# Side-chain replacements in a minibinder for an SRPBCC family protein

A tryptophan on a helix, beside a β-sheet rich in arginine, marked the site studied on this target, an SRPBCC family protein from Microbacteriaceae. The binder was a helical miniprotein of 63 residues.

Target sequence: MNVFLRLTLDCEPDVAWRAIANPKVFTAVSSPWLKIVSKEQGGFPQAWIGDGPHEVSMRLFGVIPMGHQTIDVSFTQRPGGVRMMIDSGKALSGPMKMVKNWDHRMAISPTDNNQTLYRDRLVVKAGLLTPFVFIGLWTFWQIRGAKLKKLAPTWS

Starting binder sequence: MSVDSENGRKLLAAYEAVKEIRDSDPNLEGDSPAAFFSAEGNAINSILWDLEDILEKYYDAAL

A model of the two together, with the target as the first chain:
């Protein structure tokens, strides 16, 4: 099953691209519903650079342990000014281990109004539990989308 | 390739037709609650994502 977002962000495409590659934005858009903390010495890098998996821990509402996951980012560019970030992370422990596949794609495209089209697709497979996992992830993605729209004018 | 090539024009027409189906039916919008449990809604939005991907990647389309 897939979760989709399609948003217009009030910032230039280069600004949006730097923001989605910034771990601080990643944690900000997940708060307060999902608290994400780096499990690596030195914390998060200044930017996702595609250097392999980064271990994180997660707490639902800041208090309910959800286990450990990886964030494993890669990048591609496309004609027409489209830039794509792909996260193929996986659960290492906890209830998210029921998720068999995680394919998260974020595409940044210029618009006619000097704004940014943000497209987001999450492909999730959890066998027979896929519909239930999908409800939780869809809800979280809506919160993430609303925060991205709110924060976009503040980025530089 | 160009979006003005024969295949590019056909793919763009297909994209626009499917996009109009989604945009005309709030039960099919991918980020809406109504599309969340819809097998058709999920499929339509997956097709649109793939058509956008092909047009942007191989045909240099600005969508």
């Amino acid at each position: 099953m897939n979760v989709f977002l399609r948003l217009t962000l009030d910032c230039e495409p280069d600004v949006a691209w730097r923001a989605i590659a910034n771990p601080k934005v990643f944690t900000a858009v997940s708060s307060p519903w999902l608290k994400i903390v780096s499990k690596e010495q030195g914390g998060f890098p200044q930017a996702w650079i595609g250097d392999g998996p980064h271990e994180v821990s997660m707490r639902l509402f800041g208090v309910i342990p959800m286990g450990h996951q990886t964030i494993d980012v890669s990048f591609t560019q496309r004609p027409g000014g489209v830039r794509m970030m792909i996260d193929s992370g996986k659960a290492l422990s906890g209830p998210m281990k029921m998720v068999k596949n995680w394919d998260h794609r974020m595409a940044i495209s210029p618009t006619d109004n000097n704004q940014t089209l943000y497209r987001d697709r999450l492909v999730v497979k959890a066998g027979l539990l896929t519909p239930f996992v999908f409800i939780g992830l869809w809800t979280f993605w809506q919160i993430r989308g609303a925060k991205l729209k709110k924060l976009a004018p503040t980025w530089s | 390739m160009s979006v003005d090539s024969e295949n590019g024009r056909k793919l763009l027409a297909a994209y626009e037709a499917v996009k109009e189906i989604r945009d005309s039916d709030p039960n099919l919008e991918g980020d809406s609650p109504a599309a969340f449990f819809s097998a058709e809604g999920n499929a339509i939005n997956s097709i649109l994502w793939d058509l956008e991907d092909i047009l942007e990647k191989y045909y240099d389309a600005a969508l």

All structures were computed, so every effect on binding is a prediction rather than a measurement.

At the outset, F36 and F37 of binder helix 2 lay against a hydrophobic patch formed by target F134, I135 and W138. Binder helix 3 crossed the sheet, where its acidic side chains paired with target arginines. Each mutant was compared with the parent sequence, the best design up to that point.

## 1. N42Q, N45K and D60E

In helix 3, binder N42 hydrogen-bonded to the backbone of target N2, and N45 rested on target F4. Loop residue D60 grazed target P79. Predicted binding was essentially unchanged, and the parent sequence was kept. The mutant could not be placed reliably, so its contacts were unknown.

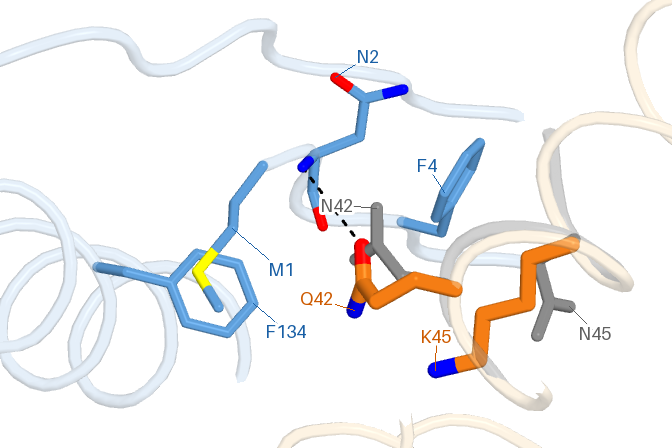
N42Q and N45K near target N2 and F4, with old side chains gray, new ones orange and target residues blue. Each close-up shows one of several predicted models, with close polar atoms joined by dashes; the text follows the consensus of the predictions, so the two can differ.

## 2. R22D, D31N and W49S

Binder R22, in helix 1, lay near the like charge of target R6, and loop residue D31 touched target L5. W49, in helix 3, covered target F4, R105, R119, D120 and R121. This mutant was predicted to bind about as well as the parent sequence and was not adopted.

D22 made no stable contact, N31 hydrogen-bonded to the R6 backbone, and S49 reached only F4. Binder D53 gained salt bridges to R105 and R121, while D50 lost its bridge to R121. The new polar contacts may have offset the lost packing.

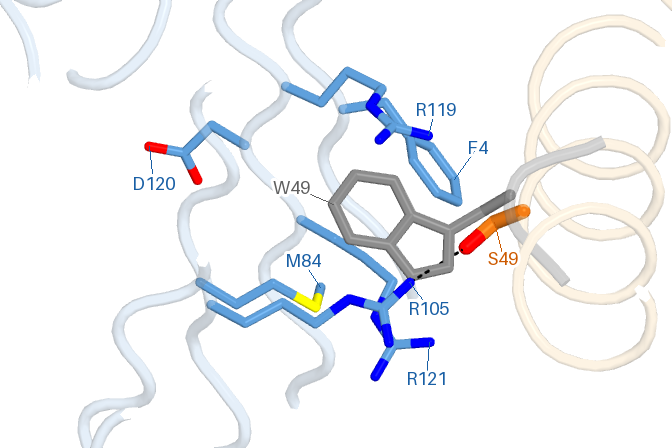
W49S among target F4, R105, R119 and R121.

## 3. D31N, P33F and D60G

Binder D31 lay on target L5, while P33, in helix 2, and D60 only brushed target W138 and P79, respectively. The mutant was predicted to bind far more tightly and became the parent sequence.

F33 packed against W138, N31 added a hydrogen bond to the backbone of target R6, and G60 skimmed target P79 and G80. Pairing aromatic rings buries nonpolar surface, a plausible source of the gain, although the three replacements were not tested separately.

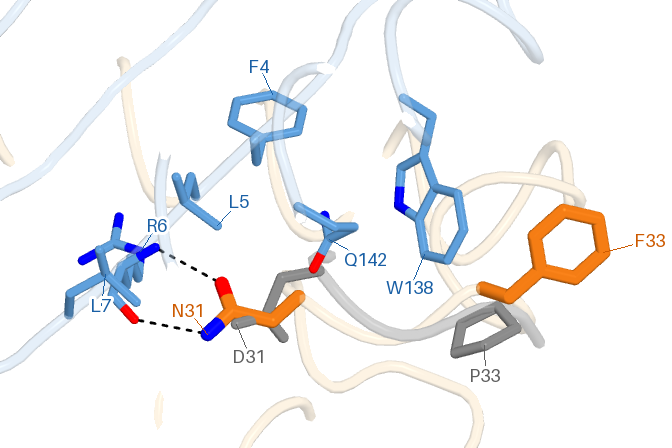
D31N and P33F with target L5, R6 and W138.

## 4. N45M and W49K

Binder N45 and W49 both touched target F4, and W49 also lay across the sheet's arginines. Predicted binding became much weaker, and no dependable pose emerged. Lysine probably brought an unwelcome positive charge to this surface, whereas the uncharged serine of mutant 2 had been tolerated in another background.

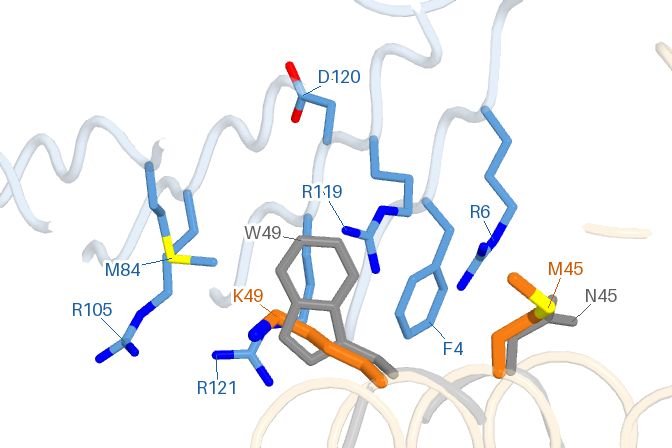
W49K and N45M, laid onto the parent pose, near target F4, R105, R119 and R121.

## 5. F33P and S46D

Binder F33 rested on target W138, and S46, in helix 3, hydrogen-bonded to target N2. With both replaced, the protein was predicted to bind far more weakly.

D46 kept the hydrogen bond, touched target F4 and formed a salt bridge with target R121. P33 still met W138, but binder F36 lost target I135 and W49 lost F4. The added charge pair apparently could not make up for poorer packing.

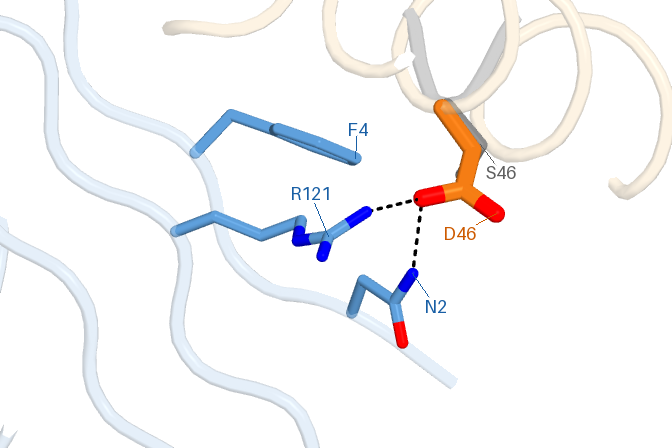
S46D beside target N2, F4 and R121.

## 6. S32Y and E52D

Binder loop residue S32 had marginal contact with target W138, while E52, in helix 3, formed salt bridges with target R6 and R119. The prediction was for much weaker binding, with no reliable placement. The shorter aspartate may have fallen short of the arginines, or the tyrosine may have crowded the loop.

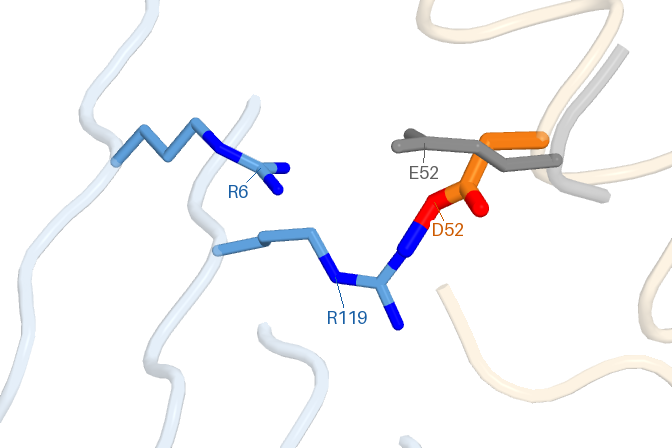
E52D with target R6 and R119.

## 7. N31E, F33P and N42S

Binder N31 and N42 hydrogen-bonded to the target backbone at R6 and N2, respectively, and F33 contacted target W138. This mutant was predicted to bind far more weakly. Its pose was uncertain, but removing two amides and an aromatic ring could have loosened several attachments at once.

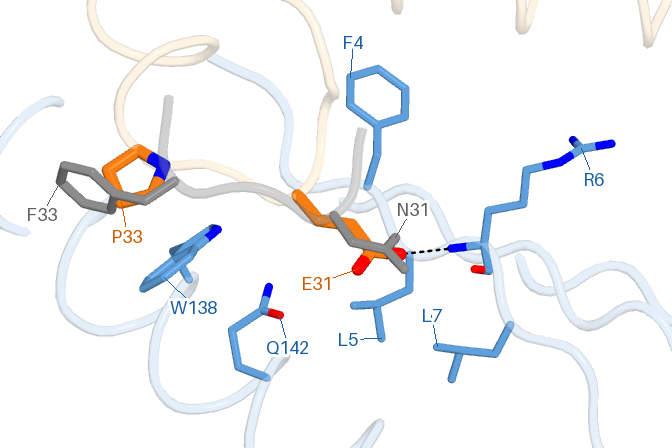
N31E and F33P near target L5, R6, W138 and Q142.

## 8. F36I and W49D

Binder F36 sat among target V3, F134, I135 and W138, while W49 spanned the sheet. Computed binding weakened sharply, and the model gave no trustworthy arrangement. Aspartate might seem suited to the nearby arginines, but losing two large aromatic surfaces probably outweighed any attraction.

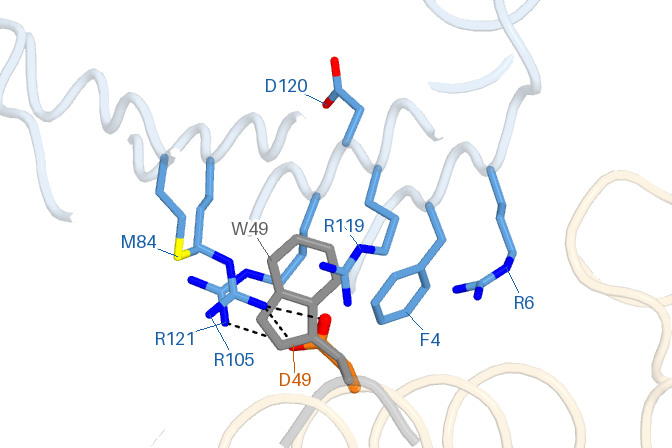
W49D facing target F4, R105, R119 and R121.

## 9. F33P and N45L

In the parent sequence, F33 touched target W138 and N45 touched target F4. Far weaker binding was predicted for the mutant. P33 and L45 kept the same partners, but binder E52 lost its salt bridge to target R6, and E56 left target V82. As in mutant 5, proline may have offered W138 too little surface.

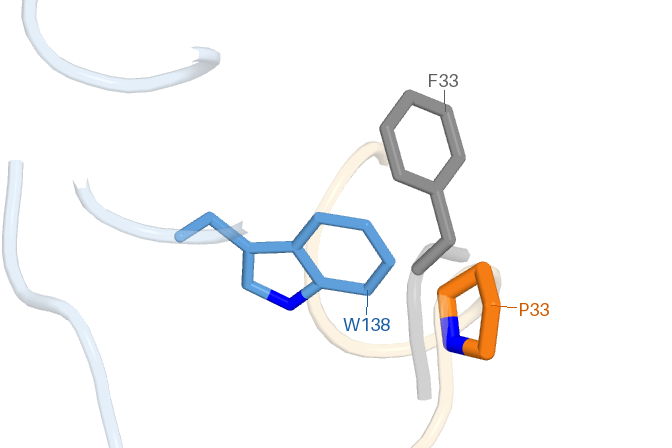
F33P next to target W138.

## 10. F33H and N42I

These replacements altered the binder ring lying on target W138 and the amide bonded to the backbone of target N2. The mutant was predicted to bind much more weakly, and its position was unresolved. Histidine is more polar than phenylalanine, and an isoleucine side chain cannot hydrogen-bond, so either could have contributed.

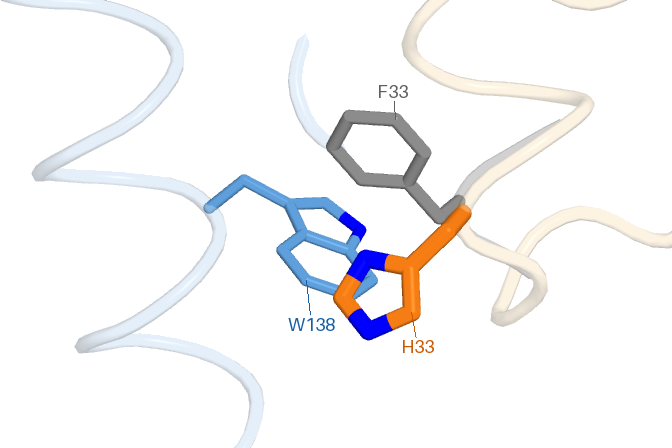
F33H, laid onto the parent pose, beside target W138.

## 11. N31E and F33P

Binder N31 touched target L5 and bonded to the R6 backbone, while F33 lay on target W138. Predicted affinity fell steeply.

E31 touched R6 without the hydrogen bond, and P33 remained on W138. Binder F36 shifted from the helical patch toward target F4, while F37 picked up target F134 and W138. This suggested that helix 2 had settled into a less favorable position.

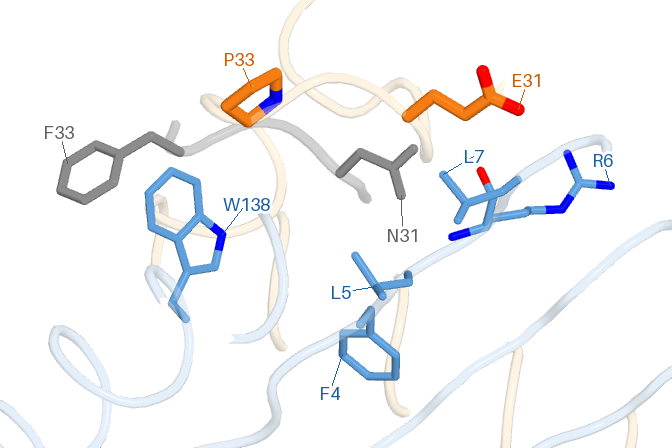
N31E and F33P with target F4, R6 and W138.

## 12. F33N and S46T

Binder F33 packed against target W138, and S46 bonded to target N2. This pair of replacements was predicted to weaken binding greatly. T46 preserved the bond, but N33 left W138 and hydrogen-bonded to target Q142. A polar contact seemed a poor substitute for aromatic packing, though a cost from threonine could not be excluded.

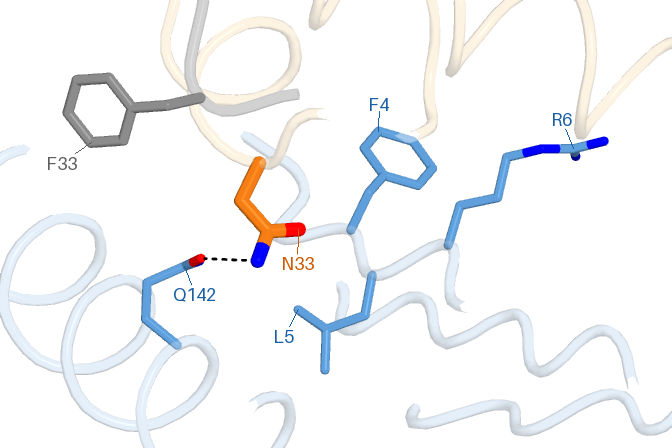
F33N near target R6 and Q142, with the old binder laid onto the new pose.

## 13. N42Q and A62V

Binder N42 bonded to the backbone of target N2, and A62, near the C terminus, scarcely reached target G80. The mutant was predicted to bind more tightly, and both replacements entered the parent sequence.

Q42 kept the hydrogen bond and also packed against N2, V62 lay on target G80 and P110, and binder F36 gained target M1. The larger side chains probably filled out the edges of the interface. N42Q had brought no gain with its companions in mutant 1, so its own share was unclear.

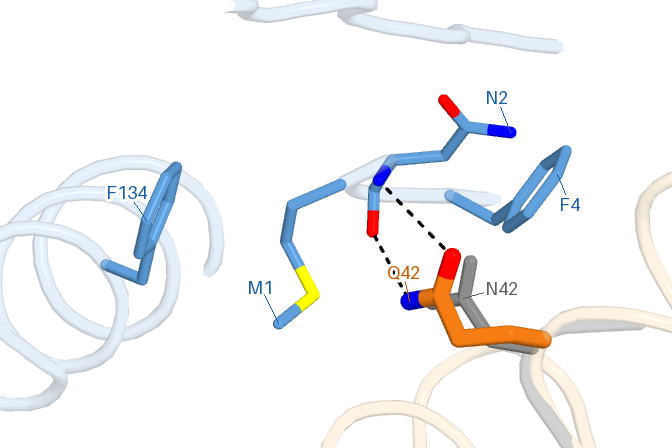
N42Q beside target M1, N2 and F4.

## 14. E52K and E56V

Both glutamates of binder helix 3 formed salt bridges with target R119, and E56 also paired with target R78. Without them, the binder was expected to hold far more weakly.

V56 retained packing on R78 and target V82 but could form no salt bridge. K52 put a positive charge beside R119, and binder K57 now lay close to R78. Exchanging attraction for repulsion was the likely cause.

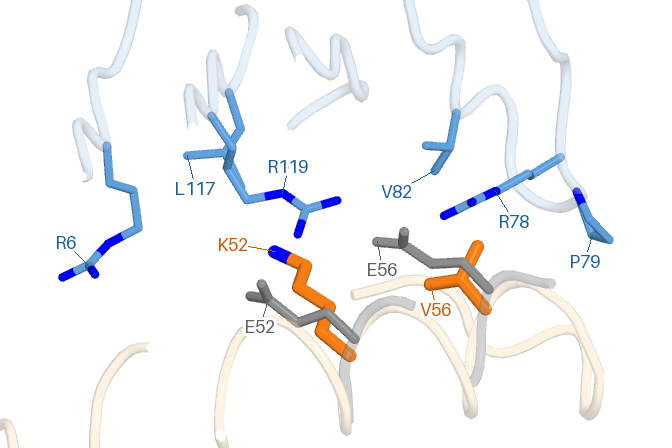
E52K and E56V with target R78, V82 and R119.

## 15. E29D and G60A

Both positions lay in binder loops, where E29 had no lasting target contact and G60 lightly touched target P79 and G80. Tighter binding was predicted, and this mutant became the parent sequence.

A60 packed against P79, while D29 still lacked a steady partner. The added methyl group was the more evident explanation, although an indirect effect of D29 remained possible.

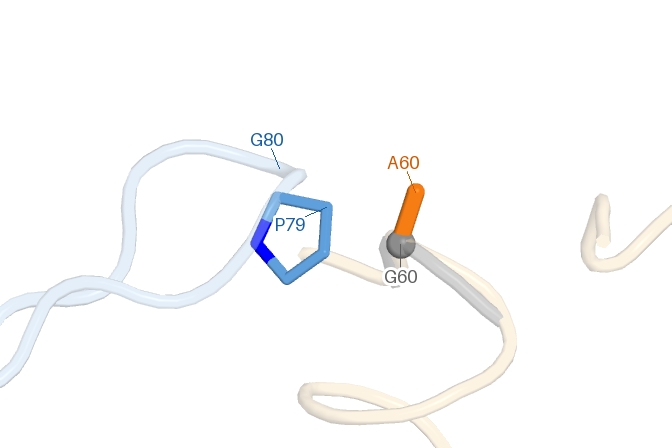
G60A next to target P79 and G80.

## 16. S46L, W49Y and E52W

Along binder helix 3, S46 bonded to target N2, W49 covered target F4 and the adjacent arginines, and E52 paired with target R119. The mutant was predicted to bind far more weakly and had no well-defined pose. Bulky groups in place of two polar contacts may have kept the helix from seating on the sheet.

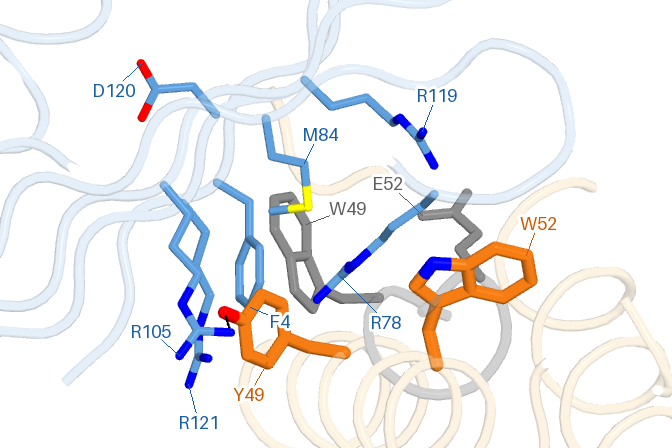
W49Y and E52W among target F4, R105, R119 and R121.

## 17. N31F, F36Y and Q42L

Binder N31 and Q42 hydrogen-bonded to the target backbone, and F36 nestled among target M1, V3, F134 and W138. Modelled binding was much weaker, and the contacts could not be assigned with confidence. The likely costs were lost side-chain hydrogen bonds and a hydroxyl group introduced into nonpolar surroundings.

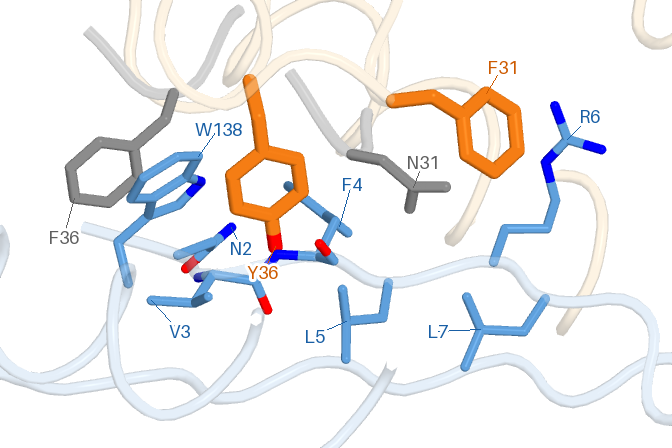
F36Y and N31F, laid onto the parent pose, near target V3, R6 and W138.

## What the target wants from a binder

The best design was mutant 15, which carried E29D, D31N, P33F, N42Q, D60A and A62V. Its interface was modelled with confidence, and it was predicted to bind far more tightly than the starting design.

Final binder sequence: MSVDSENGRKLLAAYEAVKEIRDSDPNLDGNSFAAFFSAEGQAINSILWDLEDILEKYYAAVL

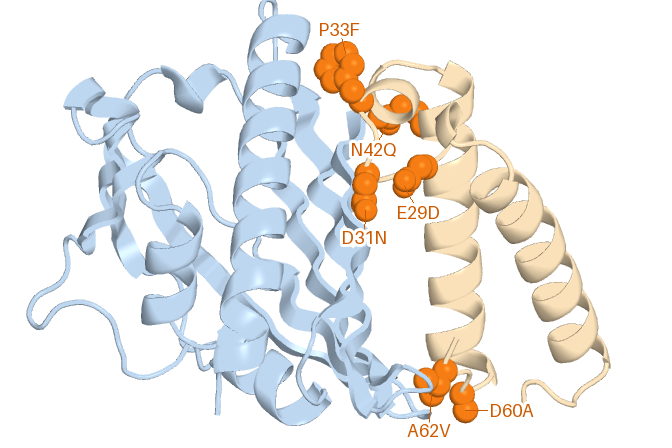
The final complex, with the target pale blue, the binder pale orange and side chains that differ from the start as orange spheres.

The predictions favored phenylalanines at binder positions 33, 36 and 37 against the patch around target W138. Every mutant that gave up F33 fared far worse, although each also carried another replacement. Amides at 31 and 42 suited the target backbone at R6 and N2, and small nonpolar residues at 60 and 62 fitted against target P79, G80 and P110.

Over the sheet, the favored arrangement was W49 flanked by acidic residues at 50, 52, 53 and 56, facing target R78, R119 and R121. Serine at 49 was tolerated in one early mutant, so tryptophan was not shown to be essential. Judged from combined replacements, the predictions argued against lysine at 49 or 52, smaller or more polar residues at 33 and 36, and loss of the amides that bonded to the target backbone.